Biochemist: The site on this RNA methyltransferase from the Parcubacteria group mixes acidic side chains, exposed backbone and small hydrophobic patches. How does a nanobody compensate those polar groups for the water it displaces?

The target is: MAQRQVAVVLPSIRSAHNTGSFFRTADAAGVSKIYLAGYTAPPPHPHVLKVSLGAEESVPWEYCADPIDLATKLCDEGYQSVGVELTDYSVDFRKANYSDKVALWFGNEIHGLSPELQQLMDMMVKIPMHGLKESLNVSVAGGVMIYHVTHY

The starting nanobody is: QVQLVESGGGLVQAGGSLRLSCAASGRTLGVGAMGWFRQAQGKEREFVATIDLNISETYYTNSVKGRFTISRDDATNTVYLQMNSLKPEDTAIYYCAAIVRLLGLDLYTLANYDYWGQGTQVTVSS

Backbone model:
Amino acid sequence: MAQRQVAVVLPSIRSAHNTGSFFRTADAAGVSKIYLAGYTAPPPHPHVLKVSLGAEESVPWEYCADPIDLATKLCDEGYQSVGVELTDYSVDFRKANYSDKVALWFGNEIHGLSPELQQLMDMMVKIPMHGLKESLNVSVAGGVMIYHVTHY
Amino acid sequence: QVQLVESGGGLVQAGGSLRLSCAASGRTLGVGAMGWFRQAQGKEREFVATIDLNISETYYTNSVKGRFTISRDDATNTVYLQMNSLKPEDTAIYYCAAIVRLLGLDLYTLANYDYWGQGTQVTVSS
């Protein structure tokens, strides 16, 4: 079975540590590319490097200032854009159909994905919560989603 | 960008079967649902069946449940409506329709569908 081509998009991650964690997960899972945008601090930011531990050298990445422009660019390149967020209309990530080329979008730690970005997503998915907490840390959600979409 | 082309309509005796096809061309990513509506002469266009392409779930109006089956062929970006046990009241123009980004939209409302085909006539004689 051919493995999906998966990109990761971080349009507004506040924590450089969370960004660094995404690089490590992406390297481990075989993510094709990381896109950083807006607020997200890219390498060589010290706190990114402290966590990424060299993964930023093995995983291709680029910075795009405007996440709206980035969504359009990825659409034109044939990516399915999938927003990861717990909303009333997000579908269970395990039930969703993923294309051969997928861009996974992970939003701000506090505010999630902006309404403008959500309207540009082809699909919104969620990781269902069965305990008392209402959400997962974004880098933890990244680990769950990236491995599921890349390998399952 | 998305173009929808229906085929497979025609004249059939009551109790017979037809299979409608709807081929989607243009950008295939971002189409969240595809389905069928029909319009009998003198009536409003009504929902028949839709498949949610994001999760592969199917939905039917009550009058066709058990007789019609909607399916998809991922390789050809085509949706089919297999119509069995046809009745004269199934006579209508059948329209293929698509929702590009589903995002909380209900599947039964015509206004939520972004693209429409030209329609294909189905006539069921008694």

Structural biologist: Every structure and binding effect here is computed, and none is measured. Numbering runs sequentially along each chain, without an antibody scheme. Replacements are always in the binder, and each candidate is compared with the reference, the best design so far.

Biochemist: What happens with p.Arg27Trp, p.Asn54Tyr and p.Leu103Asn?

Structural biologist: That candidate scores far below the start. Originally, Arg27 in CDR1 forms a salt bridge with target Asp122, Asn54 in CDR2 pairs backbones with target Asn97, and Leu103 in CDR3 rests against target Tyr89 and Gln119. The candidate cannot be placed reliably, so the cause is unclear.

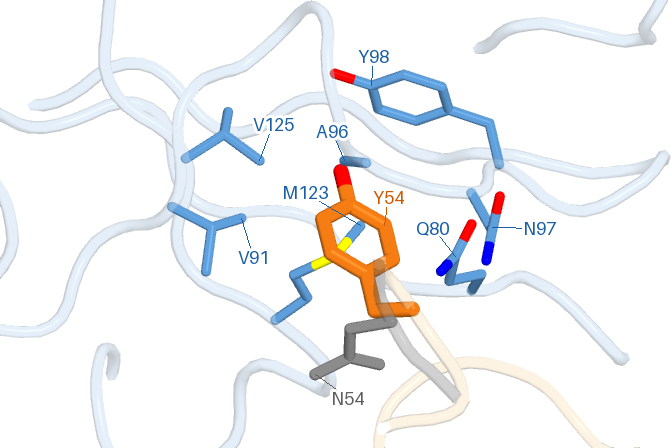
Here p.Asn54Tyr is overlaid on the reference pose near target Val91, Asn97 and Met123, with the old side chain gray, the new orange and the target blue. Only one of the repeated predictions is pictured each time, with dashes for its possible hydrogen bonds; the description keeps to bonds found in a majority of the models.

Biochemist: And p.Arg101Glu, p.Leu103Ala and p.Gly104Arg?

Structural biologist: They are predicted to weaken binding greatly. Binder Arg101 pairs with target Asp122 and donates hydrogen bonds to the backbone of Leu120 and Met121. Glutamate would probably repel that aspartate, though no dependable structure emerges to show it.

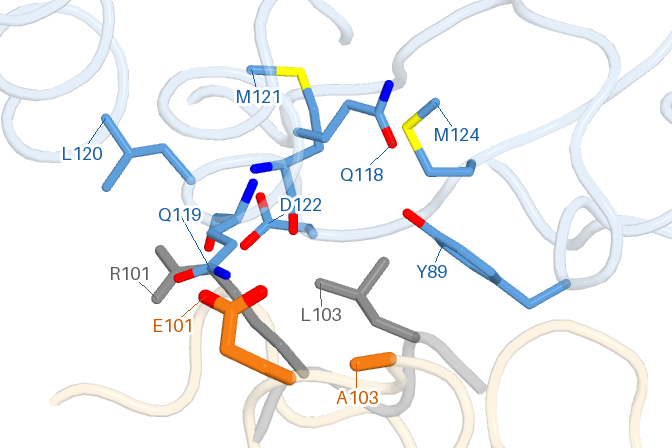
The reference pose carries p.Arg101Glu and p.Leu103Ala beside target Tyr89 and Asp122.

Biochemist: What about p.Gly30Ser, p.Asn54Tyr and p.Thr58Leu?

Structural biologist: This comes out ahead in the prediction and becomes the reference. Tyr54 keeps the backbone pairing with target Asn97, adds packing against Val91 and Asp122, and hydrogen-bonds to the latter's backbone. Ser30 only grazes the target, Leu58 makes no lasting contact, and binder Leu29 leaves target Gly78 and Tyr79. Tyrosine's reach may help, but it also appears in the first candidate, so it guarantees nothing.

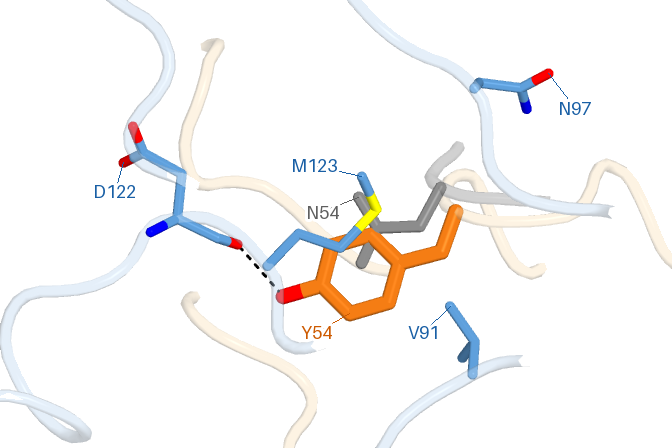
Target Val91, Asn97, Asp122 and Met123 surround p.Asn54Tyr.

Biochemist: From there, p.Leu53Phe, p.Ser56Asn and p.Arg101Ser?

Structural biologist: The result is a much poorer predicted binder, with uncertain placement. In the reference, binder Leu53 and Ser56 hydrogen-bond to target Asn97, the leucine through its backbone. Serine at 101 is probably too short to reach the target backbone at Gln119 and Met121, as arginine does.

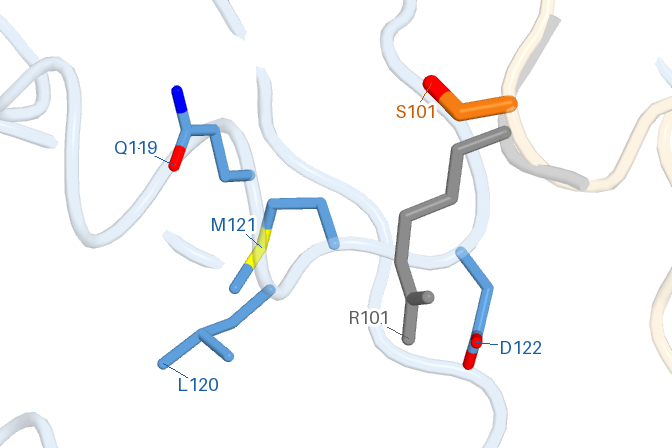
An overlay on the reference pose shows p.Arg101Ser near target Gln119 through Asp122.

Biochemist: How do p.Tyr54Asn and p.Leu103His fare?

Structural biologist: They score above the reference, and both carry forward. His103 lies against target Tyr89 and Gln119 and hydrogen-bonds to the backbone of Met121, which leucine's side chain cannot do. Asn54 gives up tyrosine's extra contacts but retains the backbone pairing. I infer that a ring able to pack and hydrogen-bond suits this partly polar patch.

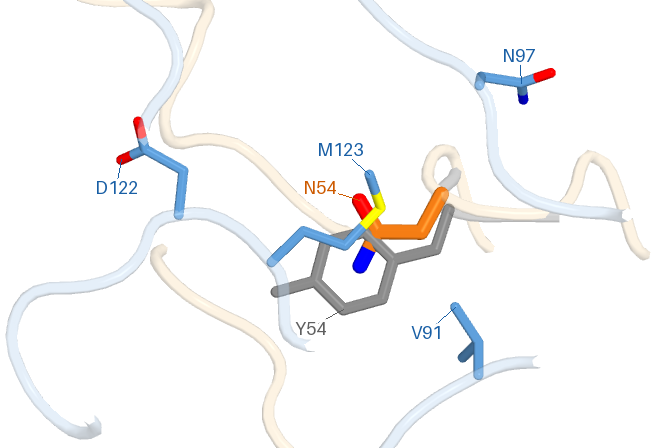
The replacement p.Tyr54Asn appears with target Val91, Asn97, Asp122 and Met123.

Biochemist: Then p.Ile55Thr with p.His103Met?

Structural biologist: That pair is computed to be unfavorable. Ile55 in CDR2 touches target Val91 and Lys95, whereas the smaller threonine keeps only Val91. Met103 settles against target Tyr89, Met121 and Met124 but lacks histidine's hydrogen bond. Either loss could matter.

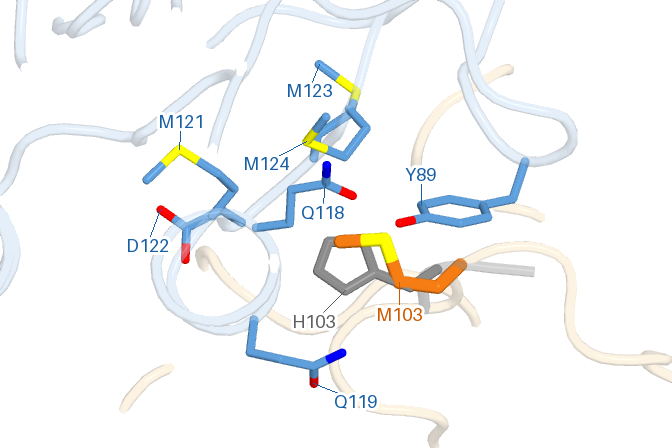
Target Tyr89, Gln119, Met121 and Met124 are drawn around p.His103Met.

Biochemist: What do p.Ser30Ile and p.Val100Arg do?

Structural biologist: They are predicted to strengthen binding, and both enter the reference. Ile30 exchanges serine's hydrogen bond to target Asp122 for packing against Gln80 and Asp122. In CDR3, Val100 has no persistent contact, but Arg100 forms a salt bridge with that same aspartate, joining binder Arg101. Added packing and charge pairing plausibly outweigh the losses, which include a hydrogen bond from binder Asn54 to target Asn97.

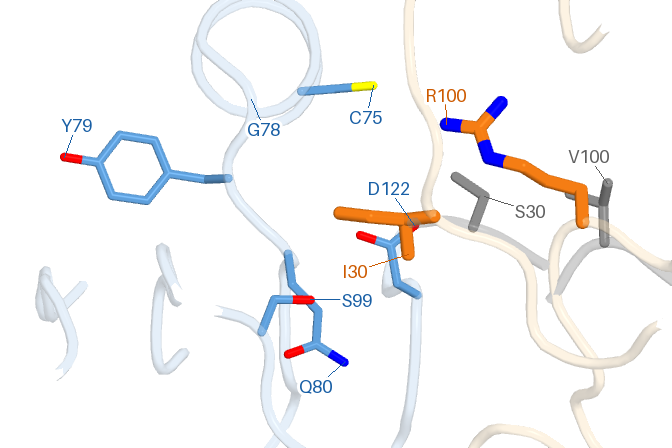
Both p.Ser30Ile and p.Val100Arg appear near target Gln80 and Asp122.

Biochemist: Suppose the replacements are p.Asn54Gly and p.Arg101Gly.

Structural biologist: The candidate comes out far behind in the prediction, without a trustworthy arrangement. Glycines remove the side chains that meet target Met123 and Asp122, respectively, and may also loosen both loops.

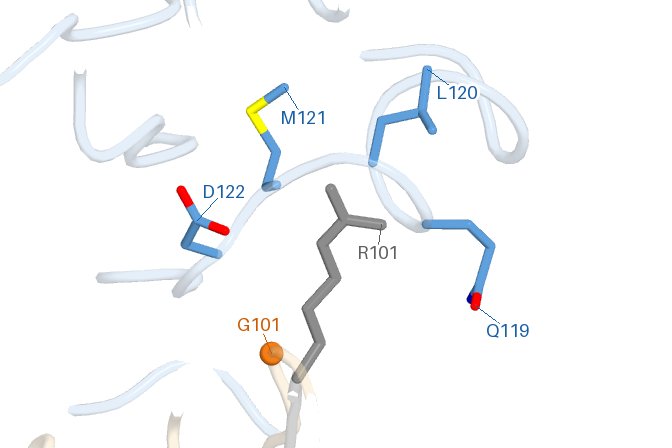
Laid onto the reference pose, p.Arg101Gly faces target Leu120, Met121 and Asp122.

Biochemist: And p.His103Phe with p.Gly104Glu?

Structural biologist: Together they score far below the reference, and the binding geometry is unresolved. Phenylalanine keeps a ring but cannot supply histidine's hydrogen bond. Gly104 just brushes target Tyr89, where a charged side chain might be hard to accommodate.

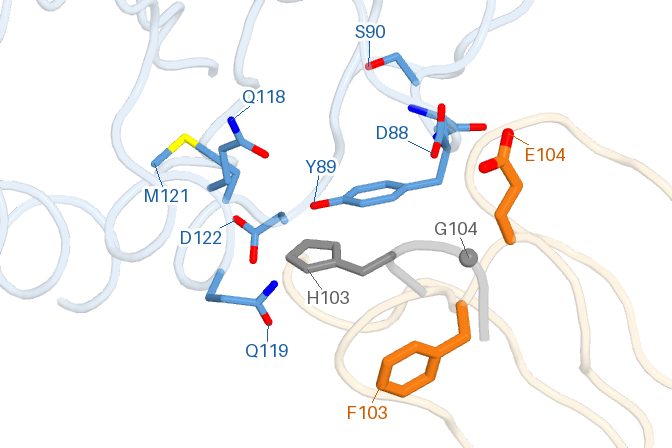
The reference pose holds p.His103Phe and p.Gly104Glu near target Asp88, Tyr89 and Met121.

Biochemist: What of p.Ile55Leu and p.Arg101Lys?

Structural biologist: They are computed to be strongly unfavorable, with no reliable complex. Hydrophobicity and charge are preserved, so shape may matter. Leucine branches differently from isoleucine, and lysine lacks the broad guanidinium group that probably lets arginine engage target Asp122 and the Leu120 backbone together.

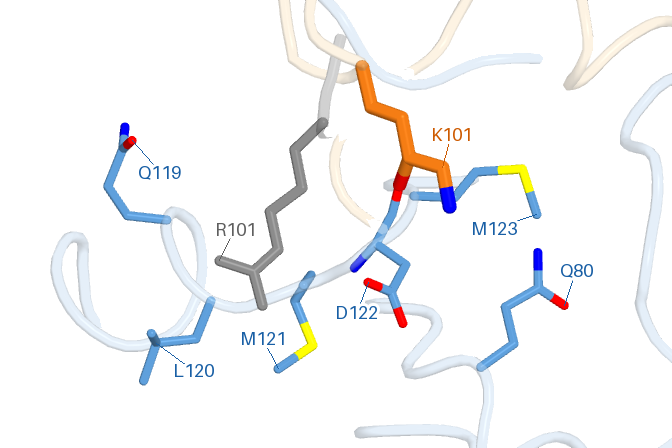
Target Leu120, Met121 and Asp122 accompany p.Arg101Lys.

Biochemist: How about p.Ile30Thr and p.Ile55His?

Structural biologist: That makes a far poorer predicted binder, whose position is uncertain. Both isoleucines provide packing, Ile30 against target Gln80 and Asp122, Ile55 against Val91 and Lys95. More polar side chains may serve those surfaces less well.

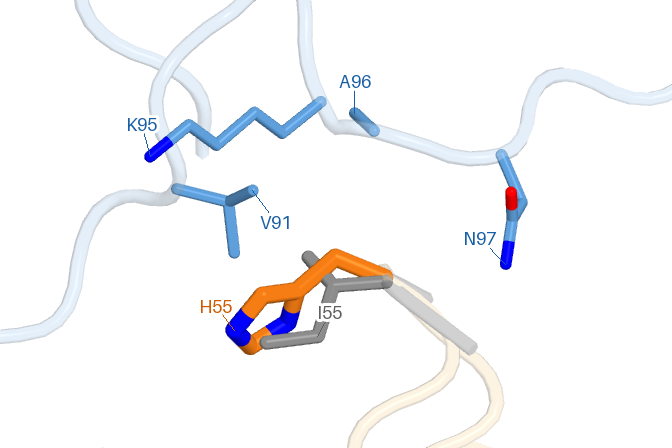
The replacement p.Ile55His is shown with target Val91, Lys95, Ala96 and Asn97.

Biochemist: Take p.Ile55Trp, p.Arg100His and p.His103Val.

Structural biologist: They are predicted to weaken binding sharply. Without a credible complex, I can only reason from chemistry: tryptophan may crowd target Val91, mostly neutral histidine is a poor salt-bridge partner for Asp122, and valine's side chain cannot hydrogen-bond to Met121.

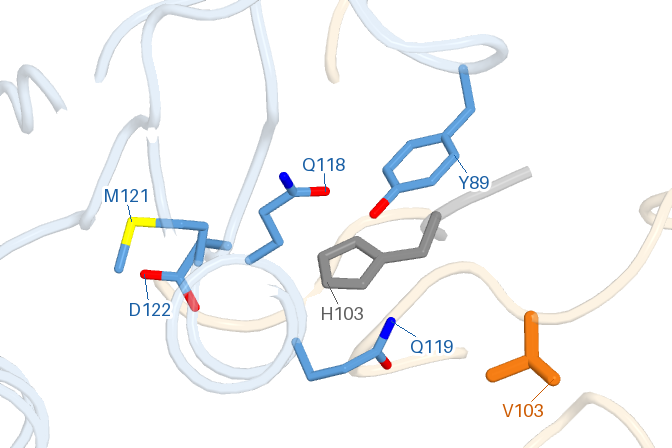
Superimposed on the reference pose, p.His103Val sits by target Tyr89, Gln119 and Met121.

Biochemist: What follows from p.Arg100Leu and p.His103Leu?

Structural biologist: The candidate scores far below the reference. Leu100 loses the salt bridge and finds no stable partner. Leu103 still meets target Tyr89 and Gln119 and adds Met123, but the hydrogen bond to Met121 disappears. This suggests that packing alone cannot replace these polar contacts.

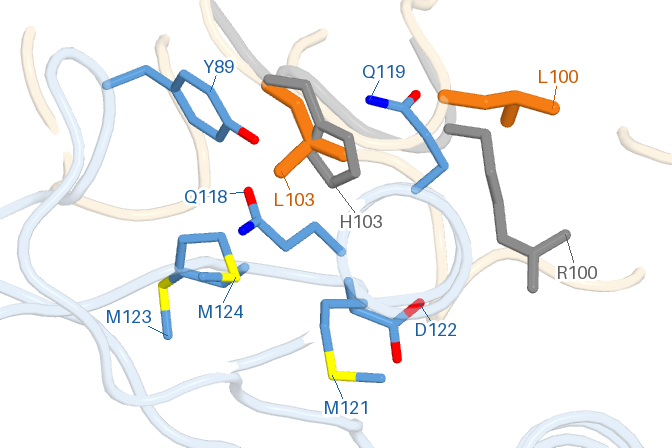
Target Tyr89, Met121, Asp122 and Met123 are drawn with p.His103Leu and p.Arg100Leu.

Biochemist: And p.Ile55Trp alongside p.His103Thr?

Structural biologist: This comes out far behind in the prediction, even with Arg100 retained, and its contacts are uncertain. Tryptophan may be too bulky, while threonine, although polar, may be too short to span target Tyr89 and the Met121 backbone.

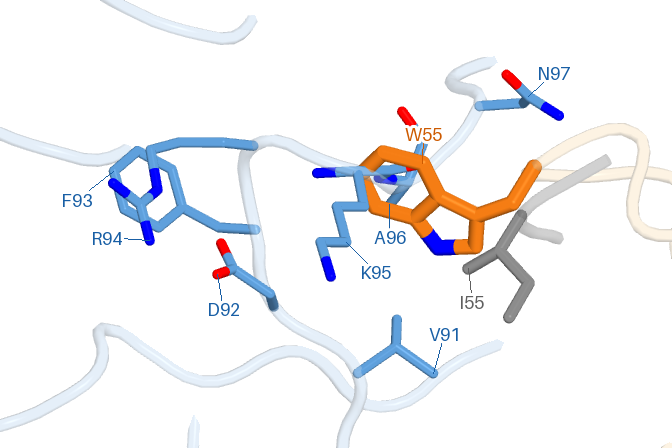
An overlay places p.Ile55Trp on the reference pose near target Val91 and Lys95.

Biochemist: Where do p.Asn54Gly and p.Arg100His land?

Structural biologist: They are computed to be highly unfavorable. Gly54 preserves the backbone pairing with target Asn97 but loses contact with Met123, and His100 only skims Asp122. Backbone pairing apparently needs support from side chains, though the two effects cannot be separated.

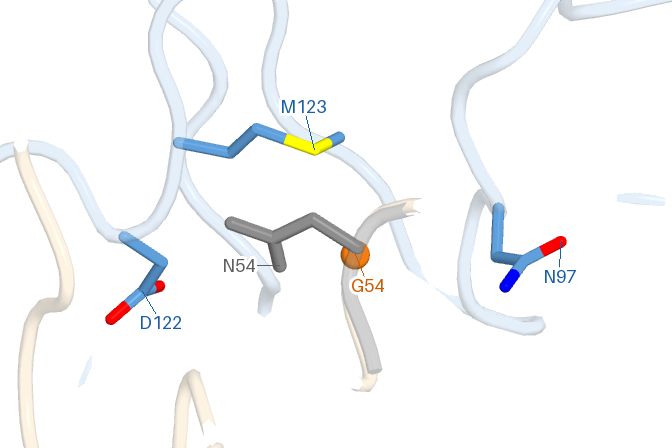
Target Asn97, Asp122 and Met123 frame p.Asn54Gly.

Biochemist: What about p.Ile55Phe with p.Gly104Thr?

Structural biologist: It is a much poorer predicted binder, lacking a dependable placement. Both replacements add bulk, near target Val91 and Tyr89 respectively, so crowding is possible, but no contacts establish it.

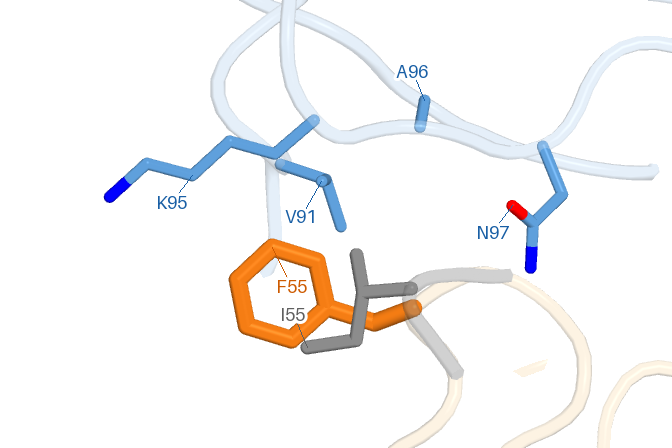
The replacement p.Ile55Phe appears beside target Val91, Lys95, Ala96 and Asn97.

Biochemist: Which design is best overall?

Structural biologist: The one carrying p.Gly30Ile, p.Thr58Leu, p.Val100Arg and p.Leu103His relative to the start. It scores far above the starting nanobody, and its predicted interface is moderately confident.

Its sequence is: QVQLVESGGGLVQAGGSLRLSCAASGRTLIVGAMGWFRQAQGKEREFVATIDLNISELYYTNSVKGRFTISRDDATNTVYLQMNSLKPEDTAIYYCAAIRRLHGLDLYTLANYDYWGQGTQVTVSS

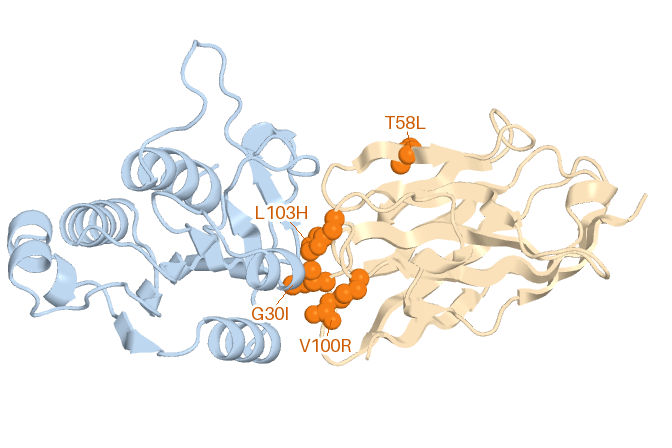
The whole final complex shows the target pale blue, the binder pale orange and side chains differing from the start as orange spheres.

Biochemist: So what does this target want from a binder?

Structural biologist: The predictions favor arginines at binder positions 100 and 101, converging on target Asp122, with Arg101 also bonding to the neighboring backbone. At 103 they favor histidine, which combines packing against target Tyr89 and Gln119 with a hydrogen bond to the Met121 backbone.

In CDR2, they favor hydrogen bonds from positions 53, 54 and 56 to target Asn97, a side chain at 54 that reaches Met123, as asparagine and tyrosine do, and isoleucine at 55 against Val91 and Lys95. In CDR1, Ile30 supplies packing and Arg27 pairs with target Asp76. Binder Leu58 has no evident interface role.

They argue against replacing Arg101, even with lysine, removing the charge at 100, reshaping Ile55, putting glycine at 54 or enlarging Gly104. Because every candidate combines replacements, each preference remains an inference. The favored pattern gives the target's carboxylate and exposed backbone polar partners, with compact hydrophobic side chains alongside.